# Side-chain changes in a minibinder against a cytidylate kinase family protein

The target was a cytidylate kinase family protein from Candidatus Parvarchaeota: MIITVSGITASGKTTLAKGLADELNLEYISGSSKLKALLPVKTFNSWESKDGMKMIHLRLKNPVFDKKLDLALLRTIRKSDNIVVDSWTIPWLLKSNDNILKIYVKAPIDVRARRVSVRDNIPYKSALEITKKKDLLTAGVYKKLYKIDVAKDLAPFDLVIDSSKLDKDNLRDLCVDFIFKFFKV

The starting design was a 63-residue minibinder: MKKPDDFTFEIDIDENGNAFIRIRDKDSDDSDPNIYLVNDFLTAEEAVKAAMKFIDKIEKENQ

Co-folded model of the target and the binder:
């Protein structure tokens, strides 16, 4: 089985992708980690930081590294089985079939900003501005590169789930139940 | 013949905190493409179970 997990800033996608990989004994693949390795800035902790935002502006200006990453991820996925792919964009580039489940995780902006506030230990108002800015800039990169709206054009996804009322364990367990039904396990 | 991957299963939370489900056929160009199993008082668990019942129905129709 191949599972993709997508979502915008602080939707819960990375936590879900890791939880599914652990629960189902699948290999975890991070698009964000591989993209950071390609960029000219060697170390920054989060995309929401000042240095992370500088990198998003560079990507918006020239999304060549985003395209290189996505082409490399597509090659990896085609050669692989039993993986979870954590990526903003791969589901729009990857043809659907009965061996691939595409999950989109969403949450309201107030919930996502609160998650950023707690994670980064910053005031909610600052987290709200940072979350909105990251979403706007990153969506701009993918609109320029692929002509998609990553928050609205959800047609390629099999499962779209709102995480705003679910803790990480409940979200994971519900997705596992759906995964087993979808793949007839 | 339809398969589970021909559909999008959307599980949302309404303004009151209740879960509901929307099911869309990915191949539909229809102006109202949604197949609703709406229950405004569903928990997320009940909405996921409704999605799974829909998959069972498709699989039965394919046999």
């Amino acid at each position: 089985m191949i599972i993709t997990v997508s979502g915008i800033t602080a939707s819960g996608k990375t936590t879900l992708a890791k939880g599914l990989a652990d629960e189902l004994n699948l290999e975890y693949i991070s698009g964000s980690s591989k993209l950071k390795a390609l960029l000219p800035v060697k170390t920054f902790n989060s995309w929401e930081s000042k240095d992370g935002m500088k990198m998003i502006h560079l990507r918006l200006k020239n999304p060549v590294f985003d395209k290189k990453l996505d082409l490399a991820l597509l090659r990896t996925i085609r050669k692989s089985d039993n993986i979870v792919v954590d990526s903003w964009t791969i589901p729009w580039l990857l043809k659907s079939n009965d061996n691939i489940l595409k999950i989109y995780v969403k949450a309201p902006i107030d919930v996502r900003a609160r998650r950023v506030s707690v994670r980064d230990n910053i005031p909610y108002k600052s987290a709200l501005e940072i979350t909105k800015k990251k979403d706007l800039l990153t969506a701009g990169v993918y609109k320029k590169l692929y002509k998609i709206d990553v928050a609205k054009d959800l047609a390629p996804f099999d499962l779209v789930i709102d995480s705003s009322k679910l803790d990480k364990d409940n979200l994971r367990d519900l997705c596992v139940d759906f995964i087993f039904k979808f793949f007839k396990v | 013949m339809k398969k589970p991957d021909d559909f999008t299963f959307e599980i949302d939370i309404d303004e009151n905190g209740n879960a509901f489900i929307r099911i869309r056929d990915k191949d539909s160009d229809d102006s109202d493409p949604n197949i609703y199993l709406v229950n405004d008082f569903l928990t997320a668990e009940e909405a996921v179970k409704a999605a799974m019942k829909f998959i069972d129905k498709i699989e039965k129709e394919n046999q």

The site comprised a target strand (L159 to D162), a helix bearing L174, D177, F178 and K181, and nearby loops. The binder's first strand paired with the target through backbone hydrogen bonds from F9 and I11, while its helix lay against the target helix. Throughout, residues numbered 96 and above belong to the target, and the rest to the binder.

All structures and binding outcomes were computer predictions, not measurements. Each mutant was made from, and compared with, the best design so far.

## F7D, F9R and A44F

F7D, F9R and A44F were predicted to weaken binding greatly. F7 had grazed target F157 and D158, F9 had rested on F178, and A44 on L166. The mutant could not be placed reliably. Charge beside F178 or crowding near L166 may have contributed, but neither was isolated.

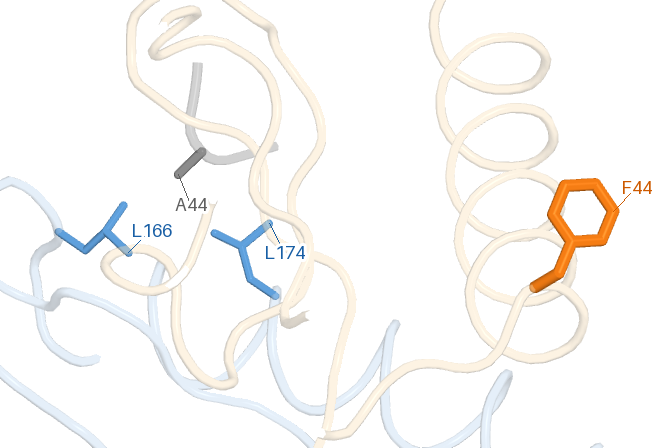
A44F laid onto the earlier pose, with the old side chain gray, the new one orange, and target L166 and L174 blue. Only one of the repeated predictions is pictured each time, with dashes for its possible hydrogen bonds; the text follows the consensus of the predictions, so the two can differ.

## P4S, F9Y and A44T

With P4S, F9Y and A44T applied, predicted binding fell sharply. Each change added a hydroxyl where a nonpolar side chain had met the target, at F182, F178 and L166 respectively. No dependable binding arrangement emerged, leaving the cause unresolved.

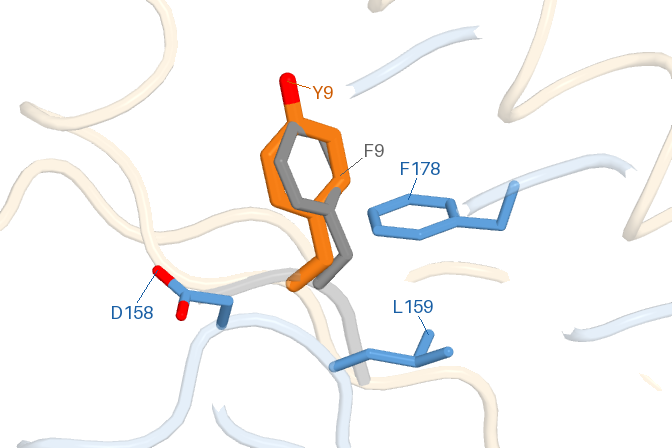
F9Y laid onto the earlier pose, with target D158, L159 and F178.

## V38K, M52I and E59D

For V38K, M52I and E59D, the prediction was stronger binding, and this mutant became the best design so far. I52 kept methionine's contacts with target D177 and K181 and also reached F178, suggesting that the branched side chain fitted the helix more closely. D59 retained the salt bridge to K184, K38 made no lasting contact, and binder I13 gained L166. No change could be credited alone.

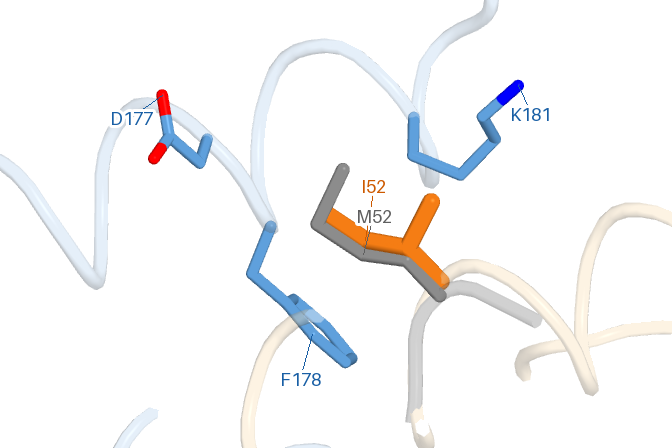
M52I with target D177, F178 and K181.

## T8I, I13S, D56E and D59A

T8I, I13S, D56E and D59A were expected to weaken binding. Lacking a hydroxyl, I8 lost threonine's hydrogen bonds to the target backbone at A155 and F157. S13 traded packing against D162, K165 and L166 for a hydrogen bond to D162. E56 still paired with K181, but A59 touched V185 in place of the K184 salt bridge. The new contacts apparently did not repay the losses.

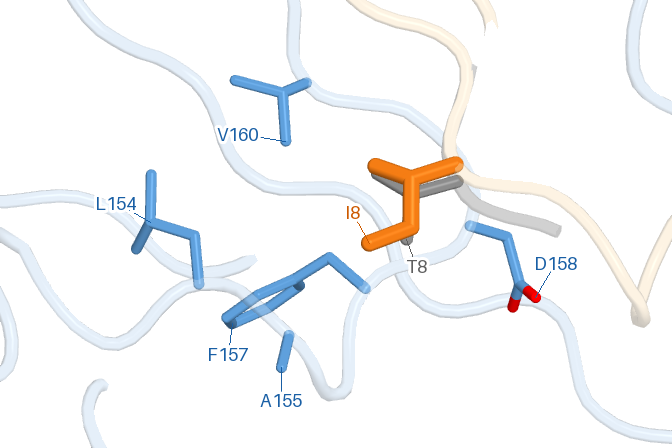
T8I with target A155, F157 and D158.

## E10F, I13V, R22V and A44M

With E10F, I13V, R22V and A44M, modelled binding improved, and all were carried forward. F10 gave up a salt bridge to target K106 but stayed against V160, a suitably nonpolar partner. V13 released L166, while the longer M44 covered both L166 and I161. Position 22 stayed off the interface, and binder I11 gained L159. Better hydrophobic coverage was a plausible joint explanation.

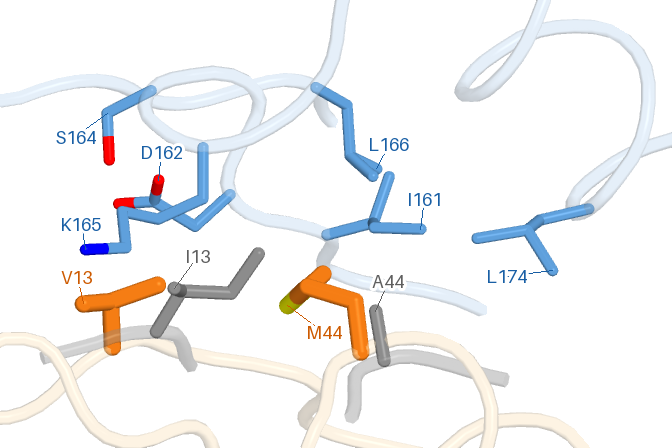
I13V and A44M with target I161, D162, K165 and L166.

## K3E, I23V and L37F

The prediction for K3E, I23V and L37F was essentially unchanged binding, and they were not kept. K3 had only brushed target D98, whereas E3 formed a salt bridge with K184. Positions 23 and 37 made no persistent target contact. Lost packing, of D5 on D98 and I11 on I161, may have offset the new bridge.

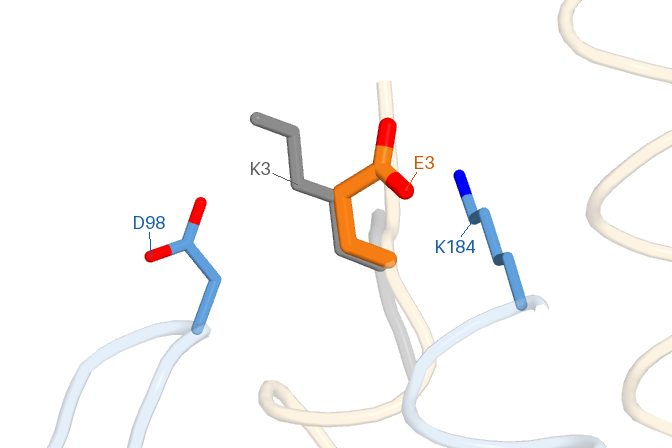
K3E with target D98 and K184.

## V13R, V48Y, I55E and D59Y

V13R, V48Y, I55E and D59Y were predicted to weaken binding severely. V13 had lain against target D162 and K165, V48 against L174, and I55 against F178 and K181, while D59 had paired with K184. The mutant's placement was uncertain, so a penalty for bulk and charge on the hydrophobic helix face could only be inferred.

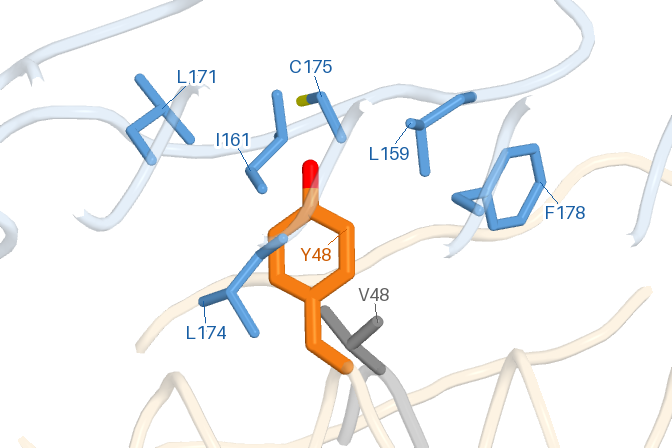
V48Y with target L159, I161, L174 and F178.

## G17A, A51Q and I52L

With G17A, A51Q and I52L in place, computed binding was reduced. A17 lost glycine's backbone hydrogen bond to target K165, and the larger, polar Q51 scarcely met F178, where alanine had nestled. L52 preserved isoleucine's contacts, which pointed to the replacement of the small residues as the likelier cause.

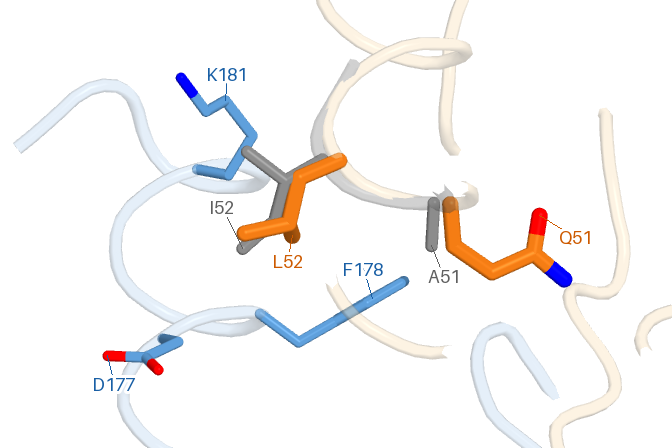
I52L and A51Q with target D177, F178 and K181.

## K26H, I52D and D59Y

For K26H, I52D and D59Y, the prediction was much weaker binding. The changes removed the charged partners of target D158 and K184 and put a short acid where I52 had met D177, F178 and K181. These were plausible costs, but no trustworthy complex was available to confirm them.

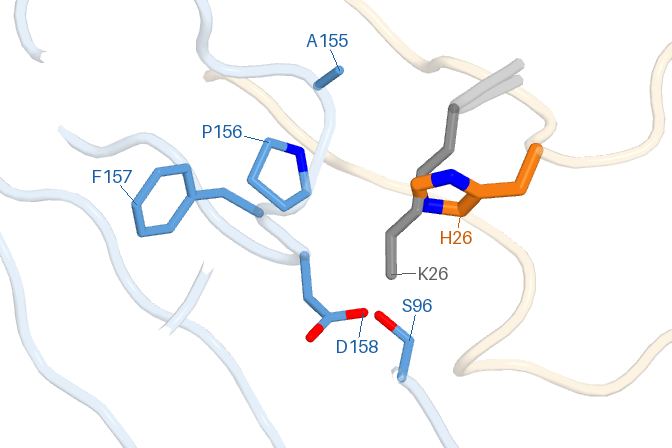
K26H laid onto the earlier pose, with target P156, F157 and D158.

## F7Y, F9V, F10M and D56W

F7Y, F9V, F10M and D56W were expected to weaken binding. Y7 remained marginal, V9 kept the strand pairing and touched target F178, and M10 stayed on V160. The neutral W56 lost the K181 salt bridge, and binder A51 lost F178. Both the missing charge and the smaller side chain at position 9 may have loosened the hold on the helix.

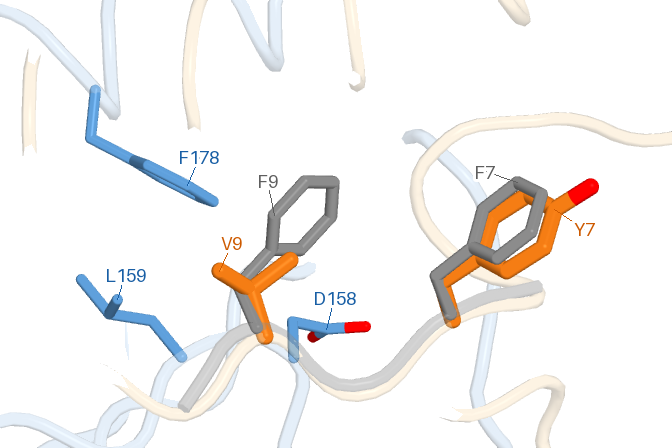
F9V and F7Y with target D158, L159 and F178.

## V13A, G17P, I52V and I55L

With V13A, G17P, I52V and I55L applied, predicted binding declined. Proline, which constrains the backbone, lost G17's hydrogen bond to target K165, although binder D14 supplied another. A13 kept its partners. The shorter V52 no longer reached F178, and L55's added contact with F182 apparently did not compensate for the losses.

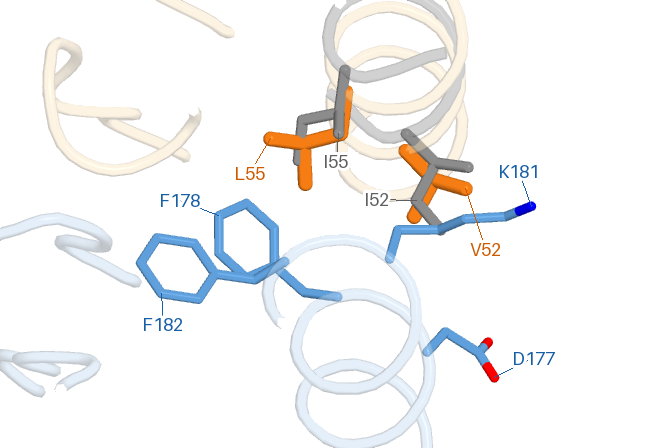
I55L and I52V with target D177, F178, K181 and F182.

## F7N, I11L and K26R

The prediction for F7N, I11L and K26R was weaker binding. The contacts did not explain it. N7 remained peripheral, L11 retained the strand pairing and packing on target L159 and I161, and R26 kept the D158 salt bridge while adding hydrogen bonds to the backbone of A155 and F157.

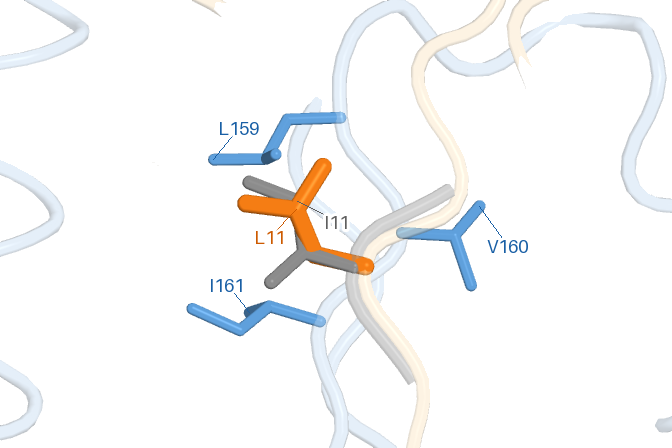
I11L with target L159, V160 and I161.

## F10I, V13I, F20Q and I52E

F10I, V13I, F20Q and I52E were predicted to leave binding about the same and were not adopted. I10 and I13, both still hydrophobic, kept their partners, and position 20 lay outside the interface. E52 lost target F178 and approached the like-charged D177, yet still packed against D177 and K181, perhaps through its methylene groups.

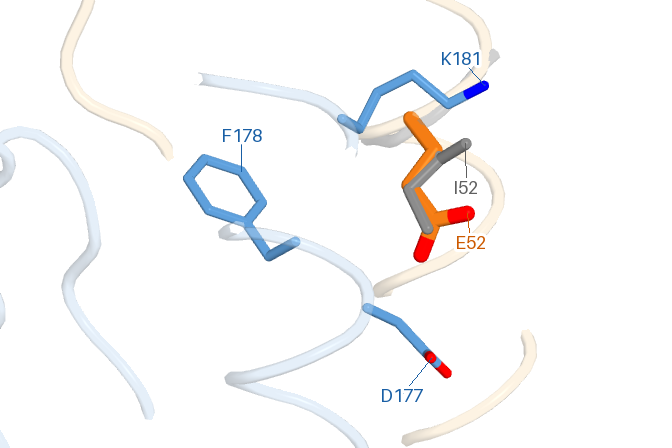
I52E with target D177, F178 and K181.

## D5K, N39G, I52L and K60R

With D5K, N39G, I52L and K60R, modelled binding was roughly maintained, and the best design so far stood. Despite its reversed charge, K5 still touched target N97, D98 and F182, suggesting that charge mattered little there. L52 again matched isoleucine's contacts, and positions 39 and 60 had no regular target partner.

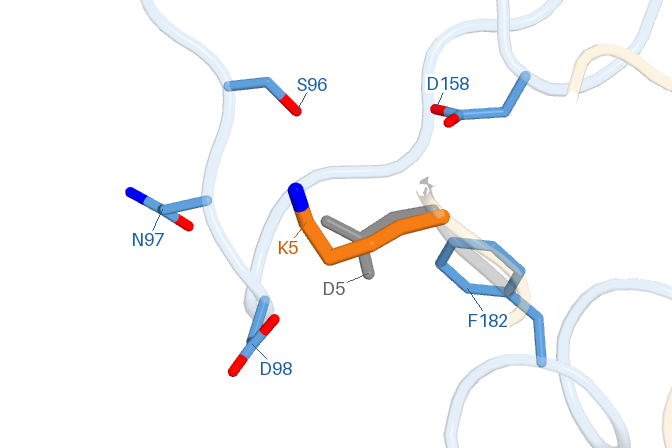
D5K with target N97, D98 and F182.

## T8D, D12E, V13Y and K26Y

For T8D, D12E, V13Y and K26Y, the prediction was far weaker binding. D8 lost the hydrogen bond to the target's F157 backbone and brought negative charge near D158, just as Y26 removed that aspartate's salt bridge. Since E12 still paired with K106 and Y13 kept valine's partners, unfavorable electrostatics around D158 seemed the likeliest explanation.

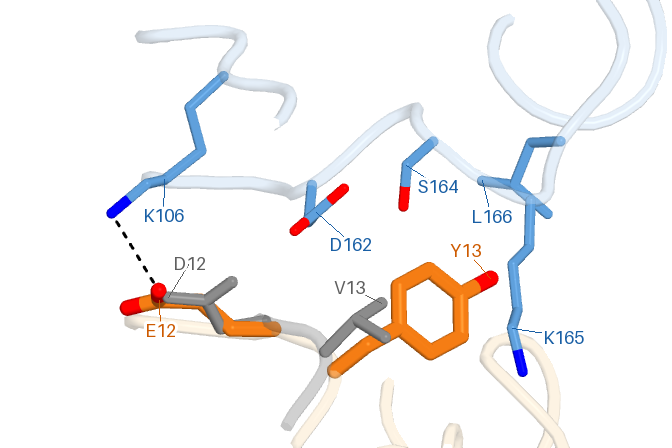
V13Y and D12E with target K106, D162 and K165.

## D5N, F9Y, S31D and I58L

D5N, F9Y, S31D and I58L were expected to leave binding largely unchanged and were not retained. N5 hydrogen-bonded to target D98 and the N97 backbone, while positions 31 and 58 stayed off the interface. Y9 preserved both strand pairing and contact with F178. Tyrosine was thus tolerated here, suggesting that its earlier outcome involved P4S, A44T or the different background.

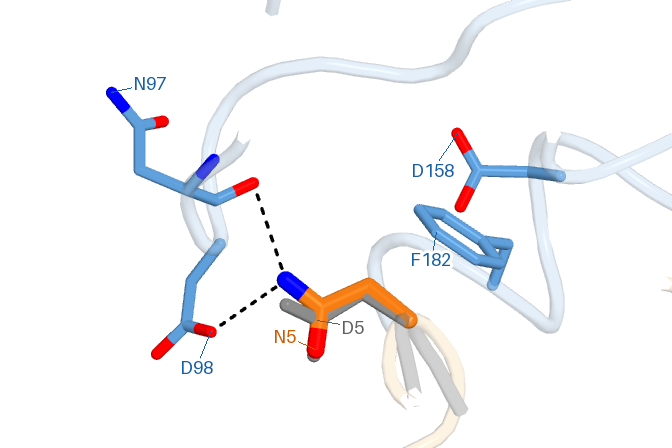
D5N with target N97, D98 and F182.

## A51V, I55V and D56S

With A51V, I55V and D56S applied, computed binding was reduced. V51 still touched target F178, but the shortened V55 did not, and S56 could not form the K181 salt bridge. Losing both packing and charge pairing probably accounted for the decline.

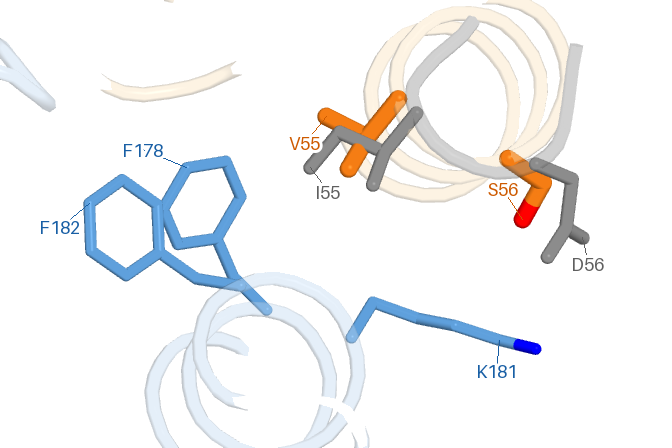
I55V and D56S with target F178, K181 and F182.

## T8V, V13N, I55V and D56Y

The prediction for T8V, V13N, I55V and D56Y was weaker binding. V8, shaped like threonine but without its hydroxyl, touched target A155 and F157 and lost the hydrogen bond. N13 lost D162, and Y56 left K181. V55 retained F178 this time, so the missing polar interactions were plausible contributors.

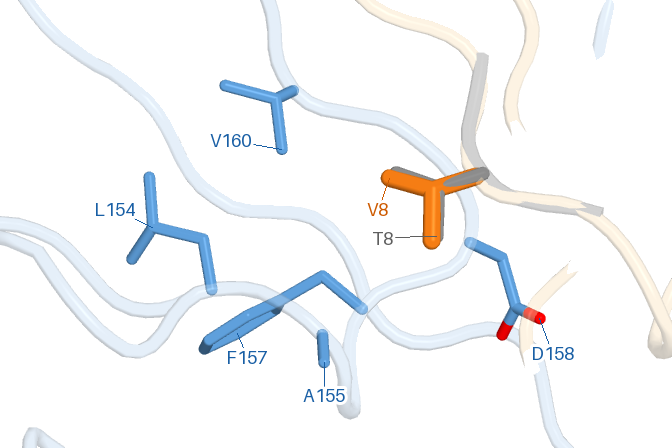
T8V with target A155, F157 and D158.

## The final design and what the target favored

The best design overall carried E10F, I13V, R22V, V38K, A44M, M52I and E59D: MKKPDDFTFFIDVDENGNAFIVIRDKDSDDSDPNIYLKNDFLTMEEAVKAAIKFIDKIDKENQ

It had a confidently modelled interface and was predicted to bind better than the start.

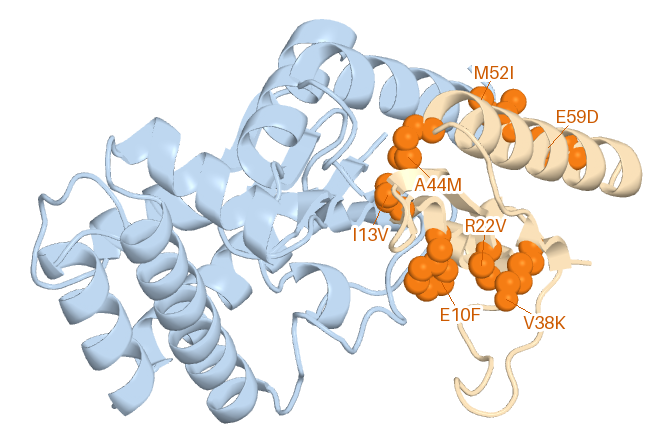
The final complex, with the target pale blue, the binder pale orange and side chains differing from the start as orange spheres.

Because changes came in groups, preferences at single positions remained inferences. The predictions favored a binder strand paired with target D158 to D162, carrying an aromatic residue at 9, isoleucine at 11 and hydrophobic side chains at 10 and 13. On the binder helix, they favored methionine at 44 against I161 and L166, compact V48 and A51 against L174 and F178, and isoleucines at 52 and 55 against F178 and K181, although 52 also tolerated leucine or glutamate.

Around this core, the predictions favored threonine at 8 for the F157 backbone, glycine at 17 for K165, and complementary charges: K26 for D158, and acids at 12, 56 and 59 for K106, K181 and K184. Positions 3 and 5 were permissive. The features to avoid, judging by mutants with weaker predicted binding, were an acid beside D158, loss of the salt bridges at 26, 56 or 59, and bulky or polar replacements at 48, 51 and 55.